# Nanobody variants against a bacterial MoaD/ThiS family protein

Target, a MoaD/ThiS family protein: MLTVRLTPHLKRFFPVPDEVQVDATTLPEMVQRLDDLWPGLGFYVVDERGALRENVAIWVDGTRLLDRSRFGEPVRDGAVVHVMQALSGG

Starting nanobody, numbered sequentially: QVQLVESGGGLVQAGGSLRLSCAASGFTSDEKVVHWYRQAPGKEREWVAAIIWITGKPHYADSVKGRFTISRDNAKNTVYLQMNSLKPEDTAVYYCNVLEFDSYGEIYEYWGQGTQVTVSS

Backbone model:
Amino acid sequence: MLTVRLTPHLKRFFPVPDEVQVDATTLPEMVQRLDDLWPGLGFYVVDERGALRENVAIWVDGTRLLDRSRFGEPVRDGAVVHVMQALSGG
Amino acid sequence: QVQLVESGGGLVQAGGSLRLSCAASGFTSDEKVVHWYRQAPGKEREWVAAIIWITGKPHYADSVKGRFTISRDNAKNTVYLQMNSLKPEDTAVYYCNVLEFDSYGEIYEYWGQGTQVTVSS
């Protein structure tokens, strides 16, 4: 069970709460659960092939996911995941 | 220019059927989700159904499951809502809504003008 926090601007498009609990053990599974709850929300995080978007940043328990090849690895039960788009060109 | 045009609304007796269409043009991405919403007079807009464009995966509100079917036709860029076993409480203006995601995941929202569905008892 993961606690997911999304940016407030998504509330313009989806009736999402500030945080939601999802039954997932990996980040791709988390994205699928979000998409099941709010159809289309998965495209915020991944592209049509399921790959993590280059401009999306993810934190797991306050630690940023820097090695994007680890996107598919297991995440501890009860982890807090923040998902947001990183600014391009910074 | 993106355009959404709903059609297929009308007057029907309870137990009857209607098929709504949402014809879409001007989109540049397949990363989109198409929603149907409805709004009855004096009520808040209510989500009805959705379809993920690429996969065709449908989703339904509990109030319409088993009665409504959402589908798509890629060649016509059109989404359909087949409404069966209609009830007076289904009376509303039905709106097509599209959320289109660009390559960065930014969201662009589009609404049609709506089509009236009236179900008489």

All structures and binding effects here are computed predictions, not experimental measurements.

## Arginine in place of Gly105

Bottom line on this CDR3 change: poorer predicted binding. Gly105 makes a backbone hydrogen bond to the target's Gln85, whereas the arginine variant cannot be placed reliably. The loop may need glycine's small size or backbone freedom, so the starting design remains the template.

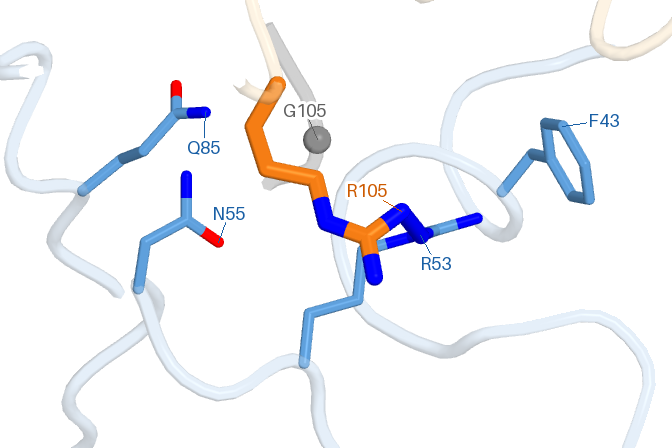
Arginine (orange) in place of Gly105 (gray), with target Phe43, Arg53, Asn55 and Gln85 (blue). The close-ups each come from a single predicted structure, whose polar contacts are dashed; the text follows the consensus of the predictions, so the two can differ.

## Glutamine in place of Glu31, tyrosine in place of Phe101, glutamate in place of Tyr104

The predicted outcome is no real change in binding, and the template stays. In CDR1, Gln31 hydrogen-bonds to the target's Glu48 and Arg53 but lacks glutamate's salt bridge to Arg53. In CDR3, Tyr101 gains a hydrogen bond to the target's Gly40 backbone, while Glu104 loses the bond to Gln85 and forms one to Asn55. Gains and losses may be cancelling.

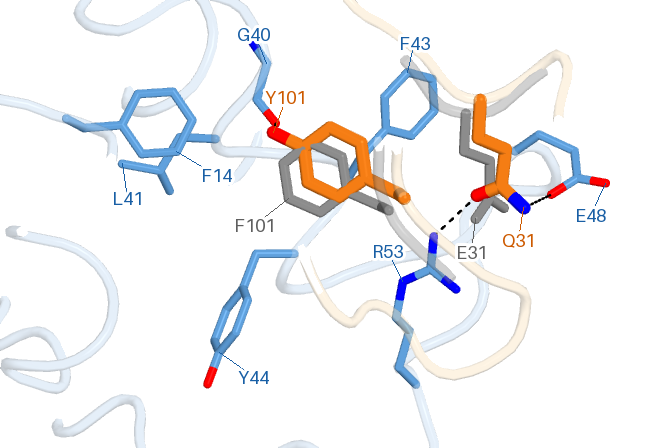
Tyrosine in place of Phe101 and glutamine in place of Glu31, with target Gly40, Phe43, Tyr44, Glu48 and Arg53.

## Threonine in place of Ile52

This variant looks like a worse binder than the template in the model. Ile52 in CDR2 rests against the target's Pro39 and Phe43, but threonine reaches only Phe43. Losing nonpolar contact with Pro39, with nothing to replace it, is the likely cost.

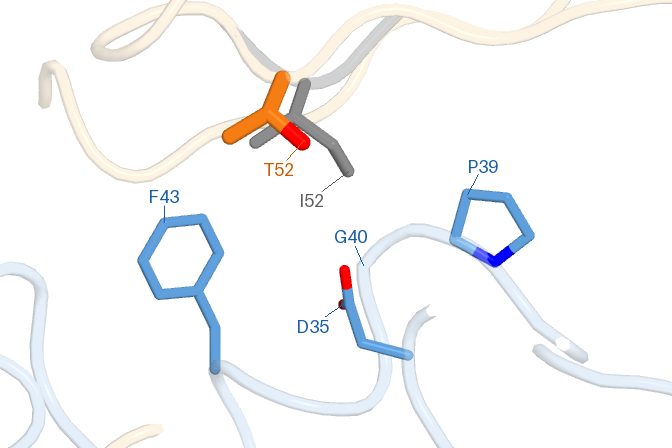
Threonine in place of Ile52, with target Pro39 and Phe43.

## Arginine in place of Asp30

Bottom line on Arg30: improved predicted binding. Asp30 in CDR1 has no lasting target contact, while the longer, positively charged arginine forms a salt bridge with the target's Glu48. An idle acid becomes a partner for an acidic loop, which plausibly explains the gain. This variant becomes the template.

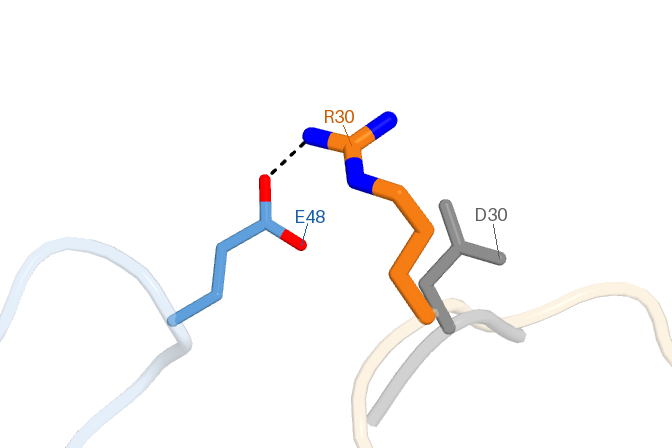
Arginine in place of Asp30, with target Glu48.

## Serine in place of Arg30, serine in place of Val33, leucine in place of Ile107

The outcome is a large predicted loss of binding, with no dependable model of the complex. In the template, Arg30 pairs with the target's Glu48, Val33 covers Pro39 and Gly40, and Ile107 lies against Phe13. Serine offers neither the charge nor the nonpolar surface, and leucine has a different shape, but this variant cannot separate their effects.

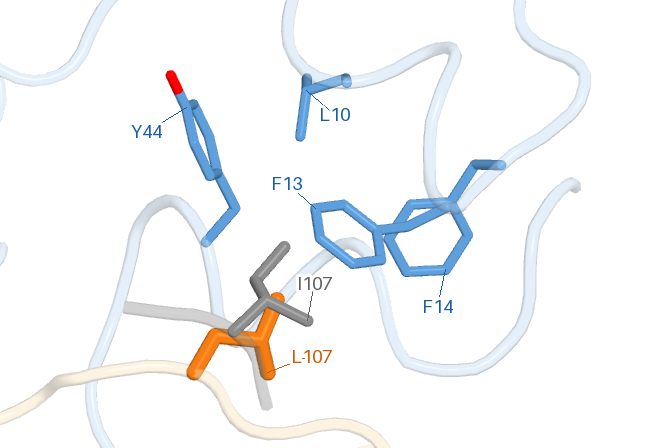
Leucine in place of Ile107, overlaid on the template's pose, with target Phe13, Phe14 and Tyr44.

## Arginine in place of Lys32

The Arg32 variant is predicted to bind neither better nor worse than the template, and is not kept. Both residues only graze the target's Phe43, so exchanging one positive side chain for another at this CDR1 position probably matters little.

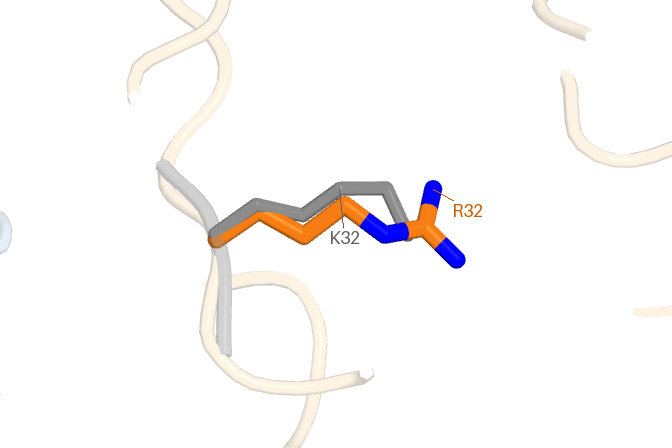
Arginine in place of Lys32, with no target residue near enough to show.

## Asparagine in place of Ile52, valine in place of Ile54, glutamine in place of Ser103

Bottom line on this trio: improved predicted binding, making it the new template. In CDR2, Val54 keeps isoleucine's contacts with the target's Phe43 and Glu48. In CDR3, Gln103 keeps serine's backbone hydrogen bond to Arg53, although nearby Phe101 loses the target's Phe14.

Like threonine earlier, Asn52 holds the target's Phe43 and gives up Pro39. This time, however, the binder's His35 settles against Pro39 and hydrogen-bonds to its backbone. That may compensate, though no single change can be credited.

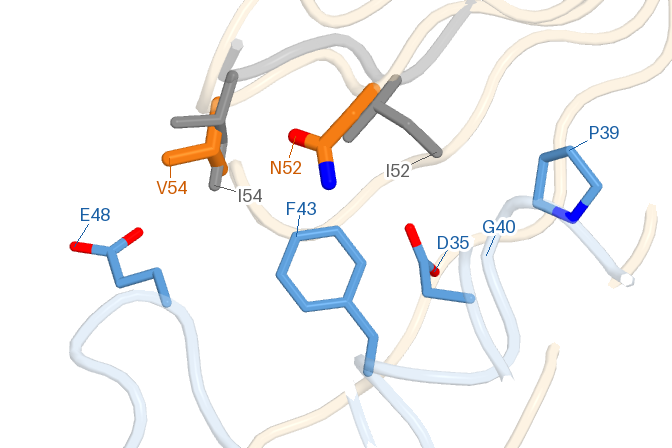
Asparagine in place of Ile52 and valine in place of Ile54, with target Pro39, Phe43 and Glu48.

## Threonine in place of Phe101

The predicted outcome is a large loss of binding. The Phe101 ring sits against the target's Gly40, Phe43 and Tyr44, and with threonine the binder finds no well-defined position. A short, polar side chain presumably cannot cover this aromatic surface.

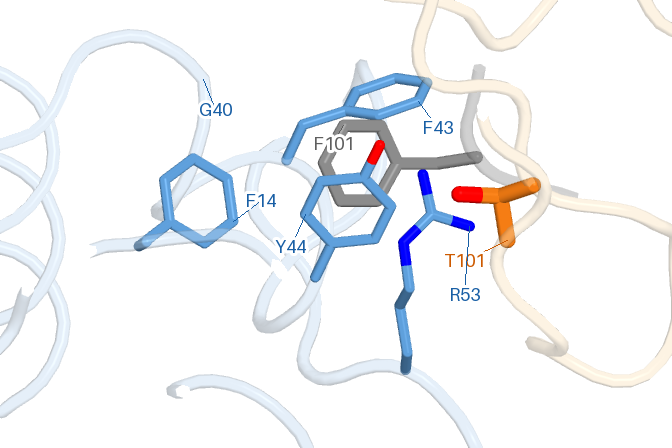
Threonine in place of Phe101, with target Gly40, Phe43 and Tyr44.

## Proline in place of Lys57

The modelled variant looks like a much worse binder than the template. Lys57 in CDR2 forms a salt bridge with Asp36 on a target helix, whereas proline makes no persistent contact. Besides removing the charge, proline restricts the backbone, and both could contribute.

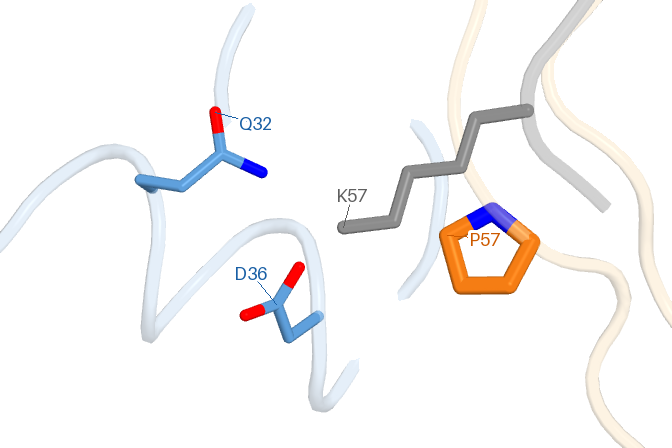
Proline in place of Lys57, with target Gln32 and Asp36.

## Leucine in place of Glu31

Bottom line on Leu31: far poorer predicted binding. Leucine still touches the target's Phe43 and Glu48, but loses the Arg53 salt bridge, the hydrogen bond to the Glu48 backbone and the Asp47 contact. The binder's Arg30 also lets go of Glu48, and Tyr104 no longer leans on Asn55.

Glu31 sits close to the like-charged Glu48, yet its polar bonds appear to outweigh that repulsion. This fits the tolerated combination containing Gln31, which can still hydrogen-bond.

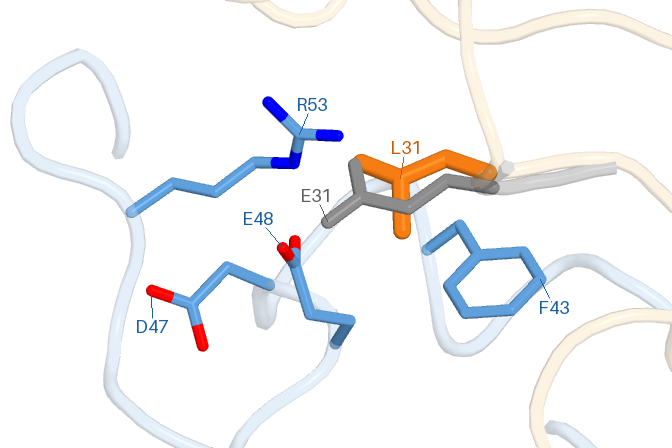
Leucine in place of Glu31, with target Phe43, Asp47, Glu48 and Arg53.

## Histidine in place of Ala50

The outcome is a steep drop in predicted binding, and the binder's placement becomes uncertain. The methyl group of Ala50 in CDR2 lies directly against the target's Pro39, probably leaving too little room for a ring.

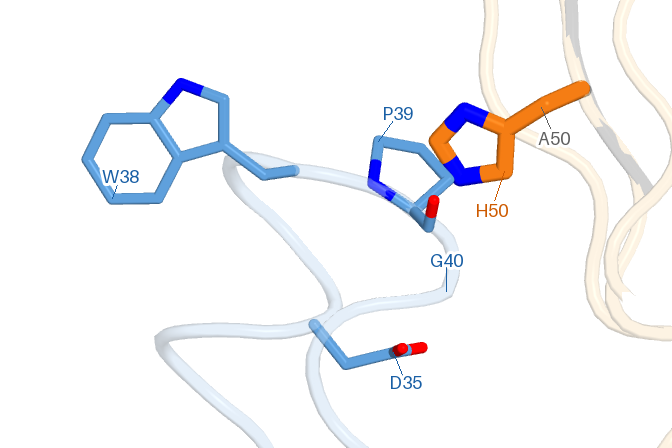
Histidine in place of Ala50, overlaid on the template's pose, with target Trp38, Pro39 and Gly40.

## Tyrosine in place of Phe101

This variant looks like a better binder in the model and becomes the template. Tyrosine keeps the ring contacts with the target's Gly40, Phe43 and Tyr44 and adds a hydrogen bond to the Gly40 backbone, the likely source of the gain. Meanwhile, the binder's Val33 shifts from Pro39 to Phe43, and Leu99 loses Phe13.

The same change appeared earlier with Gln31 and Glu104. Those companions may have masked its benefit, although the template was also different then.

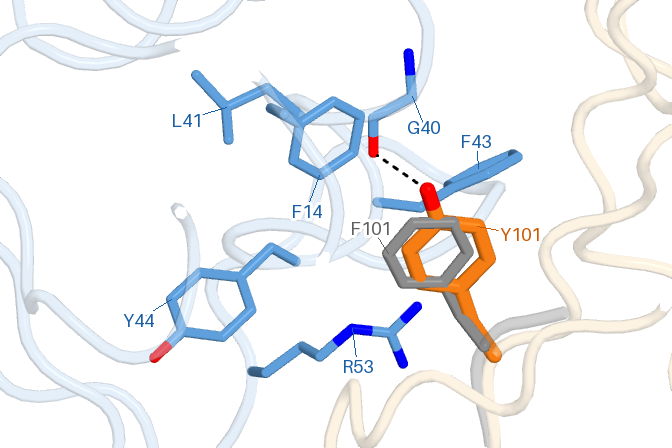
Tyrosine in place of Phe101, with target Gly40, Phe43 and Tyr44.

## Proline in place of Ala50

Bottom line on Pro50: much poorer predicted binding. Like alanine, it touches the target's Pro39, but the surrounding interface rearranges. The binder's His35 loses both its contact and its hydrogen bond with Pro39, and Glu31 loses Asp47. New contacts from the binder's Val33 to Pro39, and from framework Trp47 to the target's Pro15 and Trp38, apparently do not compensate. As with histidine, this spot seems a poor fit for anything bulkier than alanine.

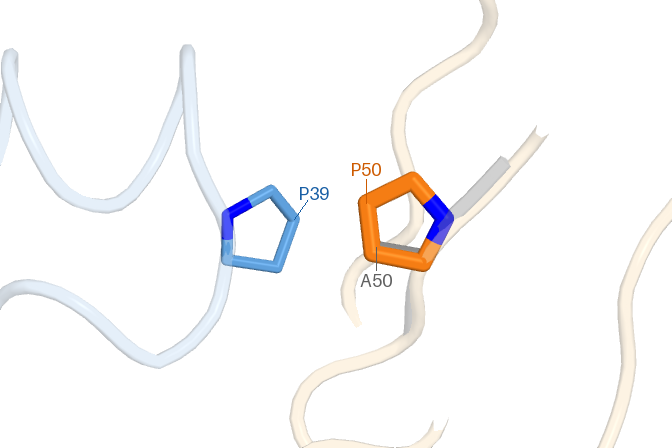
Proline in place of Ala50, with the previous binder overlaid on the new pose, beside target Pro39.

## Asparagine in place of Glu31, tyrosine in place of Ala50, aspartate in place of Tyr101

The predicted outcome is a large loss of binding, with no trustworthy arrangement of the complex. Asn31 lacks the charge that pairs with the target's Arg53, Tyr50 brings bulk next to Pro39, and Asp101 removes the ring that meets Phe43 and Tyr44. Each echoes an earlier loss, but their shares are unknown.

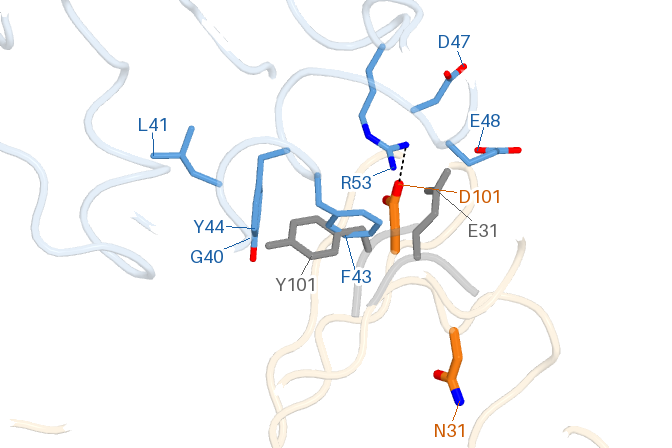
Aspartate in place of Tyr101 and asparagine in place of Glu31, with target Gly40, Phe43, Tyr44, Glu48 and Arg53.

## Arginine in place of Leu99

The Arg99 variant is expected to bind worse than the template. Leu99 in CDR3 touches the target's Phe14, whereas arginine moves to Phe13 and hydrogen-bonds to its backbone. The binder's His35 also loses its hydrogen bond to Pro39. The new bond seems not to repay these losses, suggesting that this spot suits a nonpolar side chain.

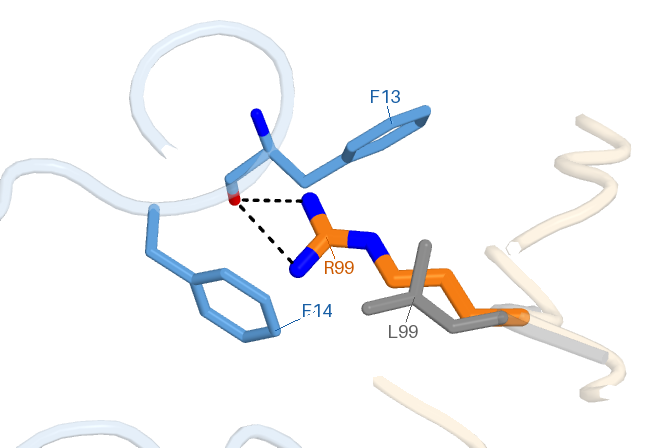
Arginine in place of Leu99, with target Phe13 and Phe14.

## Leucine in place of Ile107

Bottom line on Leu107 alone: far poorer predicted binding. Ile107 in CDR3 nestles against the target's Phe13 and Phe14, while the leucine variant has no reliable placement. The two residues are equally large and both hydrophobic, so shape is the likely issue: isoleucine branches at the beta carbon, leucine one carbon further out. This change may also have contributed to the earlier loss alongside the two serines.

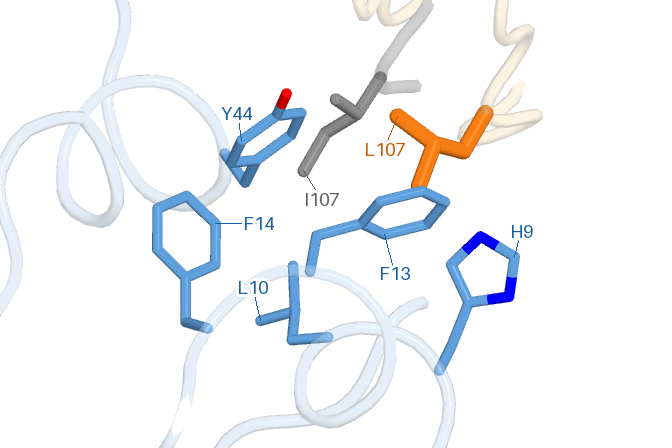
Leucine in place of Ile107, with target Phe13, Phe14 and Tyr44.

## Threonine in place of Ile107

The outcome is a loss of predicted binding, though a smaller one than with leucine. Threonine keeps the target's Phe13 but not Phe14, and new contacts from the binder's Val33 to Pro39 and His59 to Asp36 do not rescue it. Its beta branch may preserve part of the fit, while it is too short and polar to serve both rings.

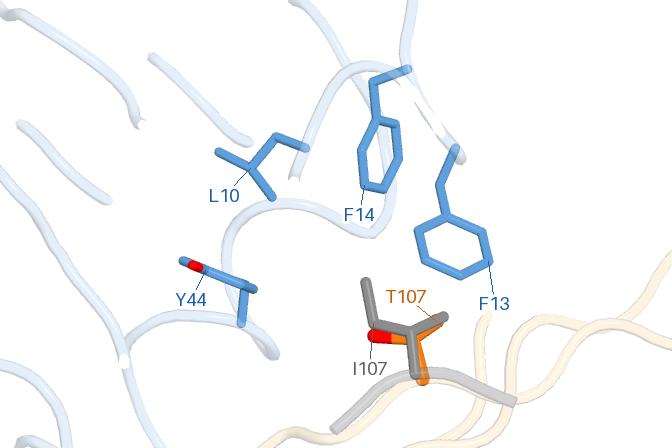
Threonine in place of Ile107, with target Phe13, Phe14 and Tyr44.

## Glycine in place of Gln103

The modelled variant looks like a worse binder than the template. Gln103 bonds to the target's Arg53 through its backbone, but glycine only skims Arg53 and Asn55. The binder's Asp102 and Tyr104 also lose their backbone hydrogen bonds to Arg53 and Asn55, respectively. Since serine and glutamine both support the Arg53 bond, glycine probably makes the loop too flexible.

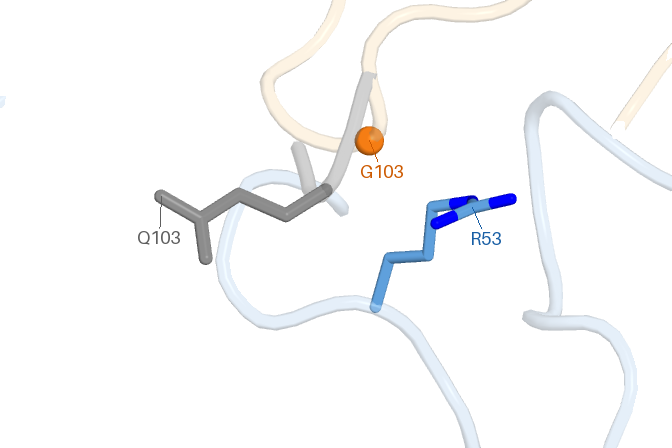
Glycine in place of Gln103, with target Arg53.

## What this target wants from a binder

The best design carries Arg30, Asn52, Val54, Tyr101 and Gln103. It is predicted to bind far better than the starting nanobody, with a confidently modelled interface.

Final sequence: QVQLVESGGGLVQAGGSLRLSCAASGFTSREKVVHWYRQAPGKEREWVAAINWVTGKPHYADSVKGRFTISRDNAKNTVYLQMNSLKPEDTAVYYCNVLEYDQYGEIYEYWGQGTQVTVSS

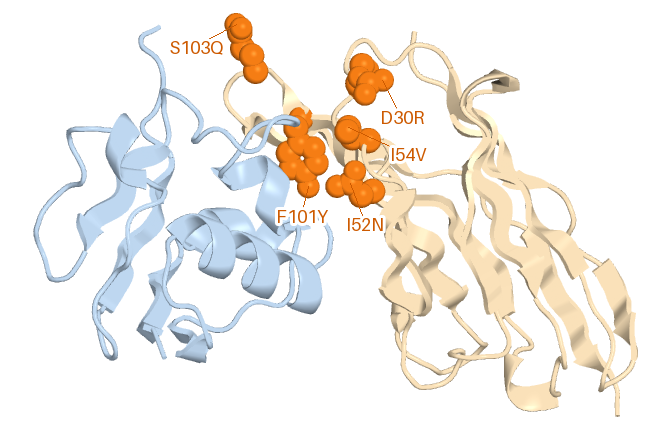
The final complex, with the target pale blue, the binder pale orange and the changed side chains as orange spheres.

The predictions favor a close-fitting nonpolar center. Binder position 101 wants an aromatic ring against the target's Gly40, Phe43 and Tyr44, preferably tyrosine for its extra hydrogen bond. The target's Phe13 and Phe14 are best served by the binder's Ile107 and Leu99, and its Pro39 by a small Ala50, with His35 bonding alongside. The binder's Asn52 and Val54 adjoin Phe43, but are supported only as a set with Gln103.

Around that center, the predictions favor complementary charges: binder Arg30 to target Glu48, Glu31 to Arg53, and Lys57 to Asp36. They also favor a CDR3 whose residues 102 to 104 keep their backbone bonds to the target's Arg53, Asn55 and Gln85.

On the binder, they argue against bulk at 50, proline at 50 or 57, leucine at 31 or 107, threonine at 52 or 107, arginine at 99 or 105, glycine at 103, and loss of the ring at 101.